Biochemist: Our starting design is a 63-residue minibinder against a DUF1854 domain-containing protein from Eubacteriales.

The target sequence, possibly a single domain, is: MSENVTIDMFEKEAEEMTAMHIISKDDKFESTEGGFVNLTYNGKKYEKVNVVRLFPFTDANKYISIRANDDKAKEIGIIKDLDEMPDSTKKILTKQLDMNYFTPVIKKIYNIKEDYGYAYFSVLTDKGECEFAINMASNAVTKLSDNRLIIMDLDENRFEIRDVNALTMKEKRKLDLFL

The binder starts as: MTEEEMEERIELVARRLHKRNPDIPISTIREQLRALAKSAMNDQQQLDVLRFLLRNPEAFFRR

Modelled complex:
Amino acid sequence: MSENVTIDMFEKEAEEMTAMHIISKDDKFESTEGGFVNLTYNGKKYEKVNVVRLFPFTDANKYISIRANDDKAKEIGIIKDLDEMPDSTKKILTKQLDMNYFTPVIKKIYNIKEDYGYAYFSVLTDKGECEFAINMASNAVTKLSDNRLIIMDLDENRFEIRDVNALTMKEKRKLDLFL
Amino acid sequence: MTEEEMEERIELVARRLHKRNPDIPISTIREQLRALAKSAMNDQQQLDVLRFLLRNPEAFFRR
């Protein structure tokens, strides 16, 4: 009963959303000394805005949501295509997005050890060697496409396998329990 | 939020998207929505993506 009321509110909230507010080339982004991002939009300055990818892996530079830094996290507007923005804006936002969506790419799997419902990965990534653990009882492995995987560890760090078929047969066998 | 609550919202959005483009199997739309939701940083961002697509279905097809 309460869940049905909640989903009705979800649909109502979507219907009540205003039209997508487009952030254009003329809207100004500034980087601060503290590493925060400010936006001037429709003559109003928004400080320490949050920068969110709506499609972080499929369309990383499209539909970038800029949100107010308050408890409502109200969407100020959407950048439809970051590649069409001025170079200064693209540099500022790309730096923020790279920090927010850090996802090392697994190149080799040295070992996967199962122990008490957890799996411990030892891997080489494009960011160096690392080890992490996943909860086997959760949905830690997500298939983005036929051969592309995202793995989420216990601390919610993300790791990507861009193509399972580029792994060796030994590596694939270690991974098979999670496919 | 529970996985059941999230799946209910995925189903609602999937049906709306499928109605707009019936040539794409609804099972394909569900799979893509689950992948988009799981790629978000947290539960609130998962809901944000789903609400955005419910309001702006063209963004799903023109990404």

How does it sit?

Structural biologist: Every structure and binding effect here is computed, not measured. The binder's first and third helices share target Phe10, while its second reaches target Phe55 and Phe57. From the third, binder Phe52 nestles among target Met20, Leu54, Phe55, Tyr63 and Ile78, and binder Asp48 forms a salt bridge with target Arg67. Each step makes swaps in the best binder so far, the reference, and is compared with it.

Biochemist: What does isoleucine in place of Gln45 do?

Structural biologist: Predicted affinity is higher, making this the reference. On helix 3, glutamine only grazes target Val52 and Tyr101, whereas isoleucine rests against target Val52 and Arg67. A branched hydrocarbon probably suits the nonpolar valine better than an amide does.

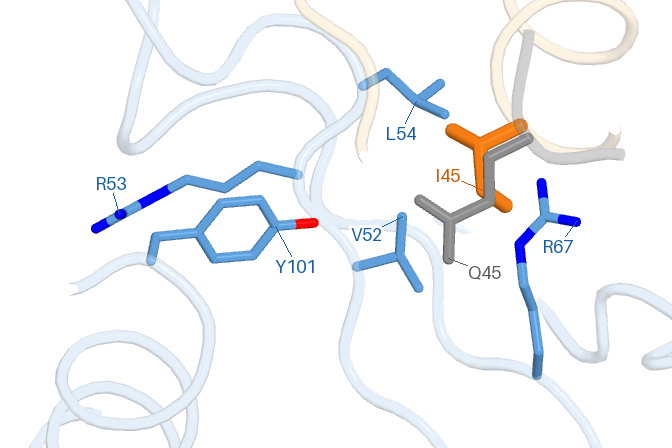
Isoleucine (orange) in place of Gln45 (gray), with target Val52, Arg67 and Tyr101 in blue. Throughout, dashed lines are the polar contacts of just the one model drawn; the text goes by what most predictions agree on, which may be fewer bonds.

Biochemist: And glutamate in place of Phe52?

Structural biologist: It ranks far lower and is dropped. No reliable binding arrangement emerges. The ring's target neighbors, including Leu54, Phe55 and Ile78, are largely hydrophobic, so burying a charge there is probably costly.

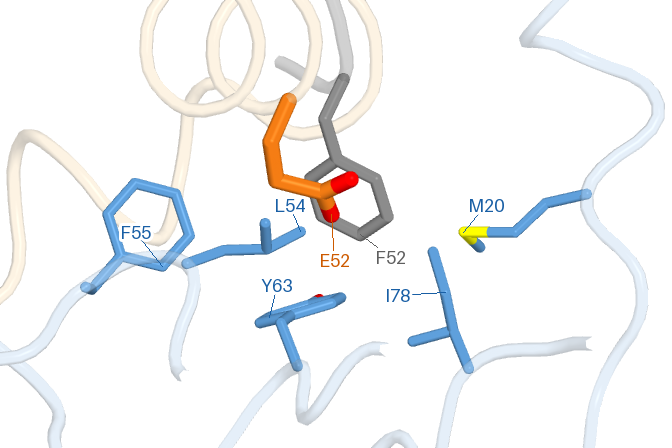
Glutamate in place of Phe52, with target Leu54, Phe55 and Ile78.

Biochemist: What about tryptophan in place of Glu8, glutamate in place of Val13, glutamine in place of Glu31 and valine in place of Leu53?

Structural biologist: The set is computed to be strongly unfavorable, and its placement is uncertain. In the reference, which stays, Val13 touches target Phe10 and Leu53 touches target Phe55. Disturbing those contacts may outweigh moving binder negative charges away from target Glu3 and Asp146, but no swap is isolated.

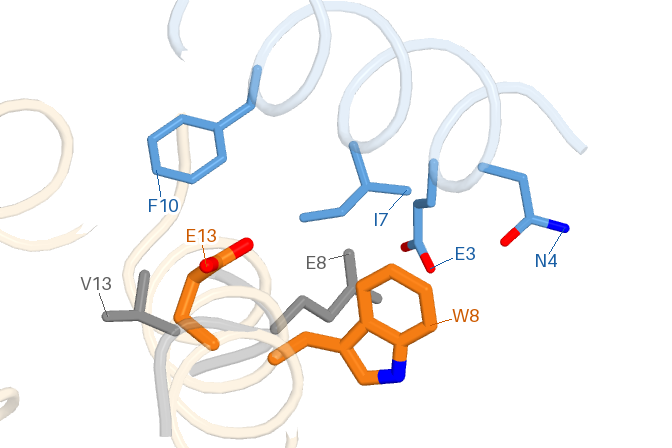
Tryptophan in place of Glu8 and glutamate in place of Val13, overlaid on the earlier pose near target Glu3 and Phe10.

Biochemist: Phenylalanine in place of both Glu8 and Asn56?

Structural biologist: Predicted affinity is lower, so neither is kept. Phe8 trades a like-charge encounter for packing against target Glu3 and Ile7. In the binder's tail, Phe56 meets target Met17, Ala19 and Met20, where asparagine only brushes Met20. Binder Ile45 loses target Arg67, but the contacts don't clearly explain the decline.

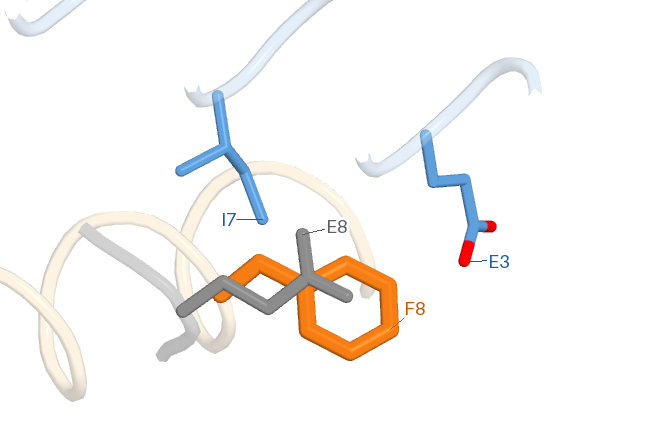
Phenylalanine in place of Glu8, beside target Glu3 and Ile7.

Biochemist: How about phenylalanine in place of Asp48, with valine in place of Leu50?

Structural biologist: This is expected to be a much weaker binder and is set aside. It finds no convincing fit. Removing the salt bridge to target Arg67 is a plausible cause, though shortening Leu50, which leans on target Phe10, could also matter.

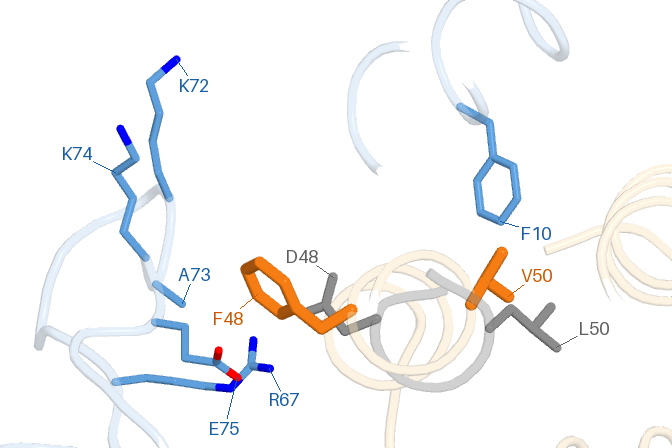
Phenylalanine in place of Asp48 and valine in place of Leu50, overlaid on the earlier pose near target Phe10 and Arg67.

Biochemist: Take alanine in place of Leu36, glutamate in place of Ser39, tyrosine in place of Met41 and valine in place of Phe60.

Structural biologist: Together they are predicted to stabilize the complex, and all carry forward. On helix 2, Ser39 contacts target Phe57 and Arg158. Glu39 instead lies against target Phe55, Pro56 and Thr58, hydrogen bonding to the Phe57 and Thr58 backbone and the Thr58 side chain. Carboxylates are good partners for such amide and hydroxyl groups. In the following loop, Tyr41 keeps methionine's contact with target Tyr101 and adds Pro56, Phe57 and Arg158. Ala36 still touches target Phe55, and position 60 has no consistent partner. The gain belongs to the group.

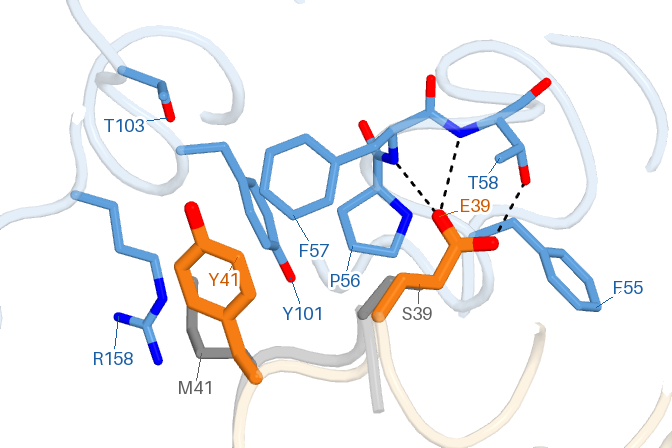
Glutamate in place of Ser39 and tyrosine in place of Met41, with target Phe57, Thr58, Tyr101 and Arg158.

Biochemist: What of serine in place of Glu39, methionine in place of Tyr41, phenylalanine in place of Asp48 and tyrosine in place of Asn56?

Structural biologist: That step ranks far lower, leaving the reference unchanged. Its docking is unreliable. It removes Glu39's hydrogen bonds, Tyr41's ring and the bridge to target Arg67 at once, so the blame can't be divided.

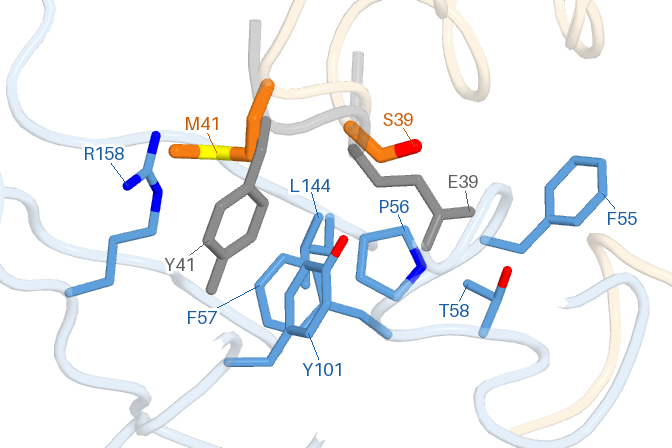
Serine in place of Glu39 and methionine in place of Tyr41, overlaid on the earlier pose near target Phe57 and Tyr101.

Biochemist: Phenylalanine in place of Glu39, plus methionine in place of Asp48?

Structural biologist: Predicted affinity is much lower, and both are discarded. No dependable complex appears. Neither nonpolar side chain can reproduce the carboxylates' bonds to target Thr58 and Arg67, which may be why.

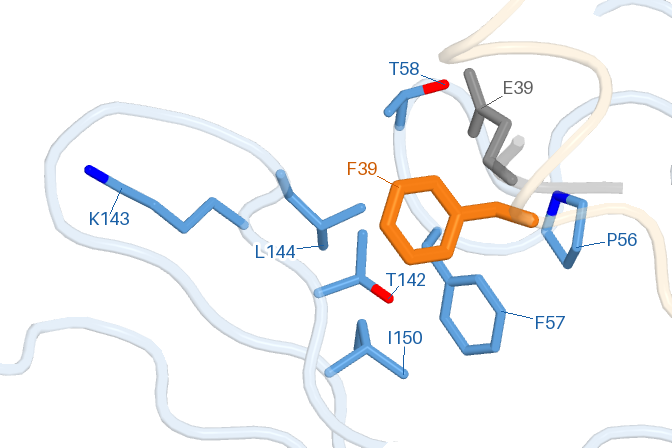
Phenylalanine in place of Glu39, with target Phe57, Thr58 and Leu144.

Biochemist: And serine in place of Glu39 alone?

Structural biologist: It is predicted to destabilize the complex greatly, so glutamate stays. The binder has no trustworthy placement, probably because serine is too short to bond with the target's Phe57 and Thr58 loop. Earlier designs dock with serine, so this dependence seems to arise with the accompanying swaps.

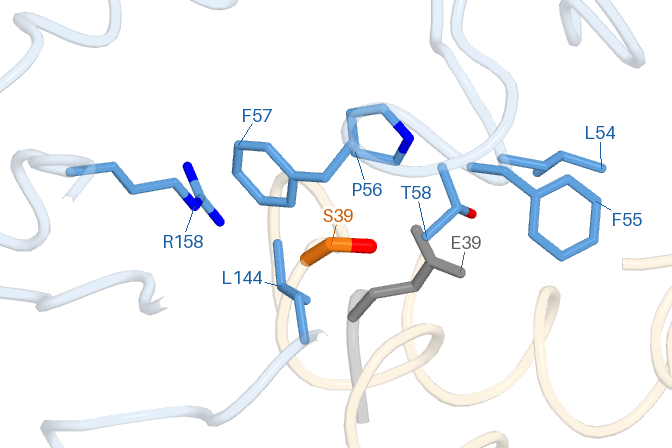
Serine in place of Glu39, near target Pro56, Phe57 and Thr58.

Biochemist: What happens with leucine in place of Phe52?

Structural biologist: Predicted affinity is about the same, and the reference keeps phenylalanine. Leucine holds target Phe55 and Tyr63 but gives up Leu54 and Ile78. Apparently this pocket accepts a hydrophobic side chain without a ring.

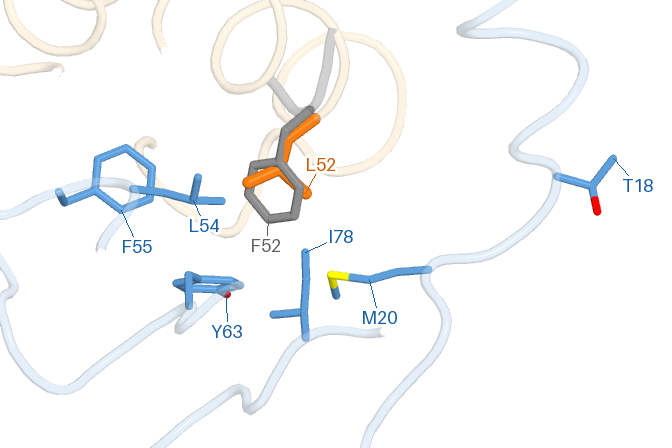
Leucine in place of Phe52, among target Leu54, Phe55, Tyr63 and Ile78.

Biochemist: Asparagine in place of Val49?

Structural biologist: That is computed to be highly unfavorable, so valine remains. On helix 3 it covers target Leu54 and Phe55, while the variant lacks a credible fit. An amide would likely shed water there without finding hydrogen-bond partners.

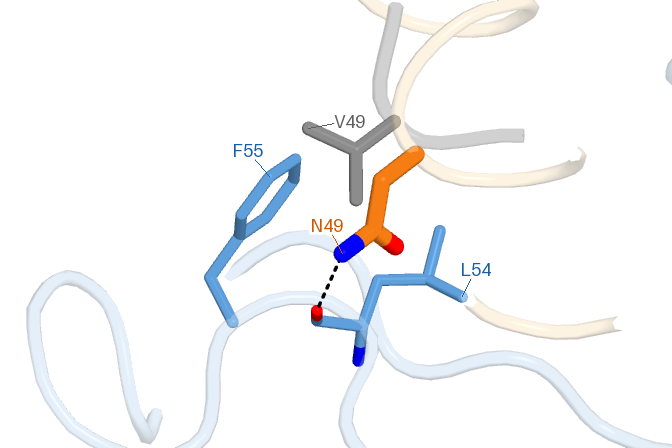
Asparagine in place of Val49, beside target Leu54 and Phe55.

Biochemist: Consider alanine in place of Arg9, phenylalanine in place of Leu12, tryptophan in place of Asn56 and leucine in place of Phe61.

Structural biologist: This ranks higher and becomes the reference. Where asparagine skims target Thr18, Trp56 spreads over target Met20, Tyr63 and Lys80. On helix 1, Ala9 retains target Phe10, and position 12 shifts from target Ile7 and Phe10 toward Ala14 and Glu15. Leu61 makes no lasting contact. The added tail packing may outweigh binder Arg16's lost salt bridge to target Glu11, though no swap stands alone.

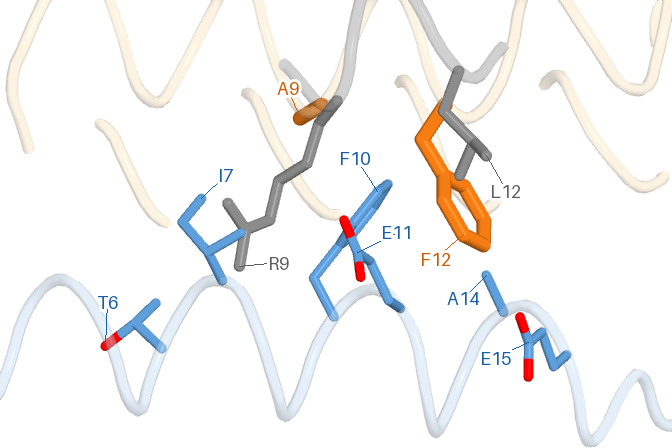
Phenylalanine in place of Leu12 and alanine in place of Arg9, with target Phe10, Glu11 and Ala14.

Biochemist: Now alanine in place of Gln46, with leucine in place of Phe52?

Structural biologist: The pair is expected to give a stronger binder, and both are kept. Neither residue at 46 steadily touches the target, and Leu52 retains only target Phe55 and Tyr63. Elsewhere, binder Glu39 gains target Phe57 and binder Trp56 gains target Ile78. Since leucine alone is neutral in the earlier design, alanine or the changed surroundings may matter; the contacts don't settle it.

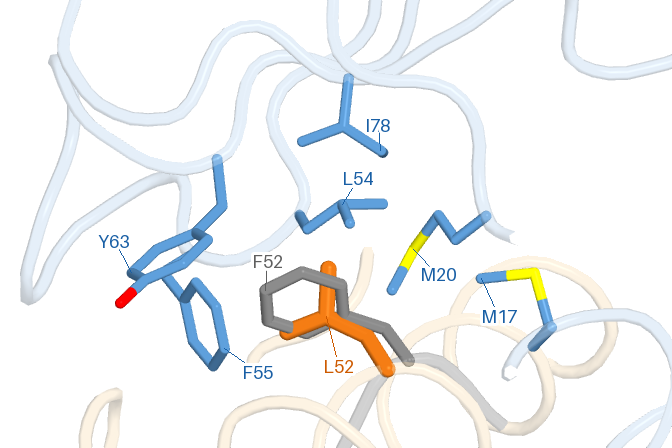
Leucine in place of Phe52, with target Met20, Phe55 and Tyr63.

Biochemist: Aspartate in place of Glu3 and leucine in place of Glu39?

Structural biologist: Predicted affinity is far lower, so the reference holds. Position 3 loses only a glancing contact with target Asn139. Leu39 lies against target Phe57, Thr142 and Leu144, but the hydrogen bonds vanish, suggesting that packing cannot substitute for them.

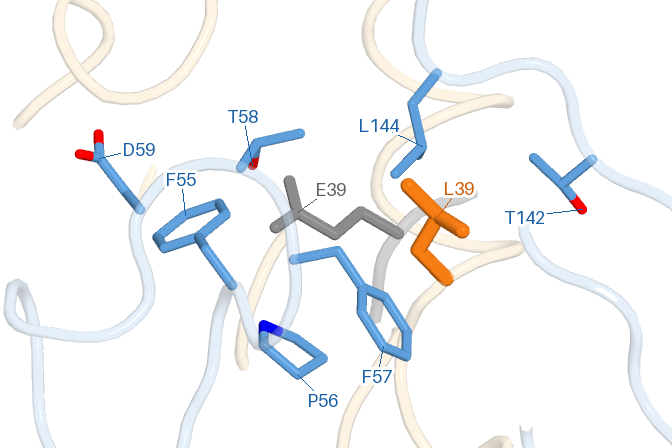
Leucine in place of Glu39, near target Phe57, Thr142 and Leu144.

Biochemist: What about leucine in place of Ile26 and phenylalanine in place of Trp56?

Structural biologist: The step is computed to be favorable, and both carry forward. Position 26, on helix 2, has no regular target partner. Phe56 keeps target Met20, Ile22, Tyr63 and Lys80 while releasing Ile78, and binder Leu52 gains target Leu54. The smaller ring may fit more comfortably, or Leu26 may help within the fold.

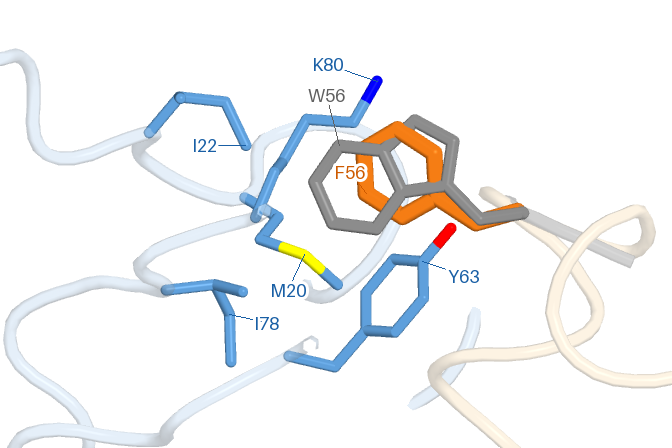
Phenylalanine in place of Trp56, among target Met20, Ile22, Tyr63 and Lys80.

Biochemist: Methionine in place of Ala59?

Structural biologist: It ranks lower, so alanine stays. This tail residue already touches target Phe55 and Tyr63, and methionine adds Asp59. Despite some gains nearby, binder Leu52 loses target Ile78 and binder Val60 loses target Phe55. The extra bulk may displace its neighbors.

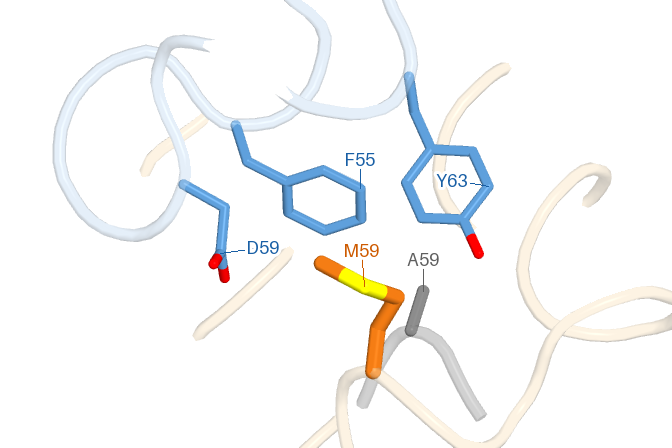
Methionine in place of Ala59, with target Phe55, Asp59 and Tyr63.

Biochemist: And glutamine in place of Tyr41, valine in place of Leu50, and tyrosine in place of both Leu52 and Phe56?

Structural biologist: They are predicted to destabilize the complex markedly, and none is kept. The binder shifts. Gln41 hydrogen bonds to target Tyr101 but loses the ring's packing. Tyr52 leaves target Phe55 and Tyr63 and bonds to Glu75, Tyr56 merely grazes target Met20 and Lys80, and position 50 remains without a steady partner. Added polarity may suit these patches poorly.

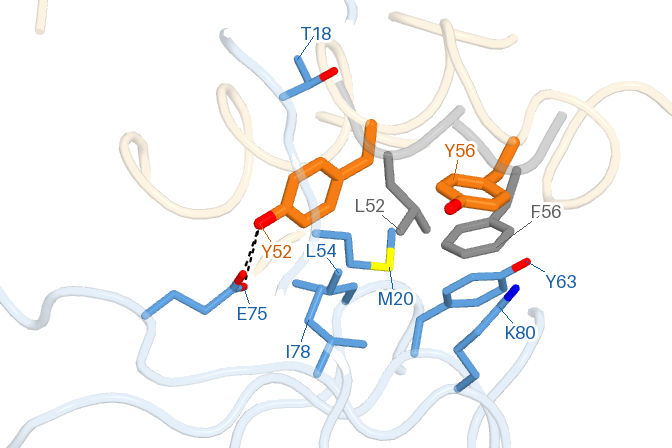
Tyrosine in place of Leu52 and Phe56, with target Met20, Tyr63, Glu75 and Lys80.

Biochemist: Which design comes out best?

Structural biologist: The reference that brings in Leu26 and Phe56, whose predicted affinity is far higher than the start's, with a confidently modelled interface. It also carries Ala9, Phe12, Ala36, Glu39, Tyr41, Ile45, Ala46, Leu52, Val60 and Leu61.

Its sequence is: MTEEEMEEAIEFVARRLHKRNPDIPLSTIREQLRAAAKEAYNDQIALDVLRLLLRFPEAVLRR

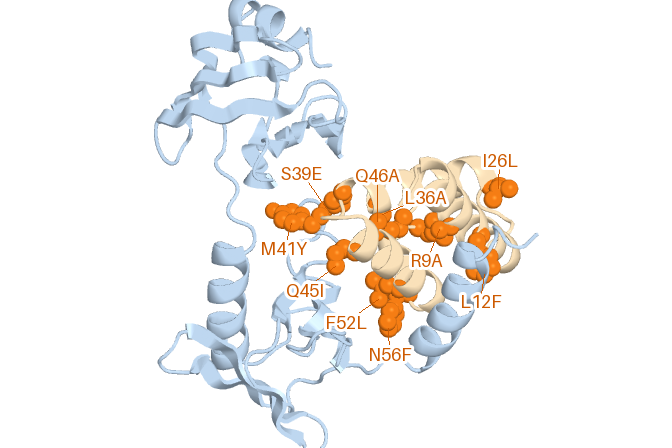
The final complex, with the target pale blue, the binder pale orange and side chains that differ from the start as orange spheres.

Biochemist: So what does this target want from a binder?

Structural biologist: The predictions favor hydrophobic cover around target Leu54, Phe55 and Tyr63, flanked by specific polar bonds. Single swaps give the clearest support: glutamate at binder position 39 for the target's Phe57 and Thr58 loop, isoleucine at 45, valine at 49, leucine or phenylalanine at 52, and a small alanine at 59. Grouped swaps suggest, less firmly, tyrosine at 41 against target Pro56 and Phe57, aspartate at 48 for target Arg67, and phenylalanine or tryptophan at 56 when it can reach target Tyr63 and Lys80.

They disfavor negative charge at 52, a polar amide at 49, extra bulk at 59, and trading the hydrogen bonds at 39 for a shorter or greasier side chain.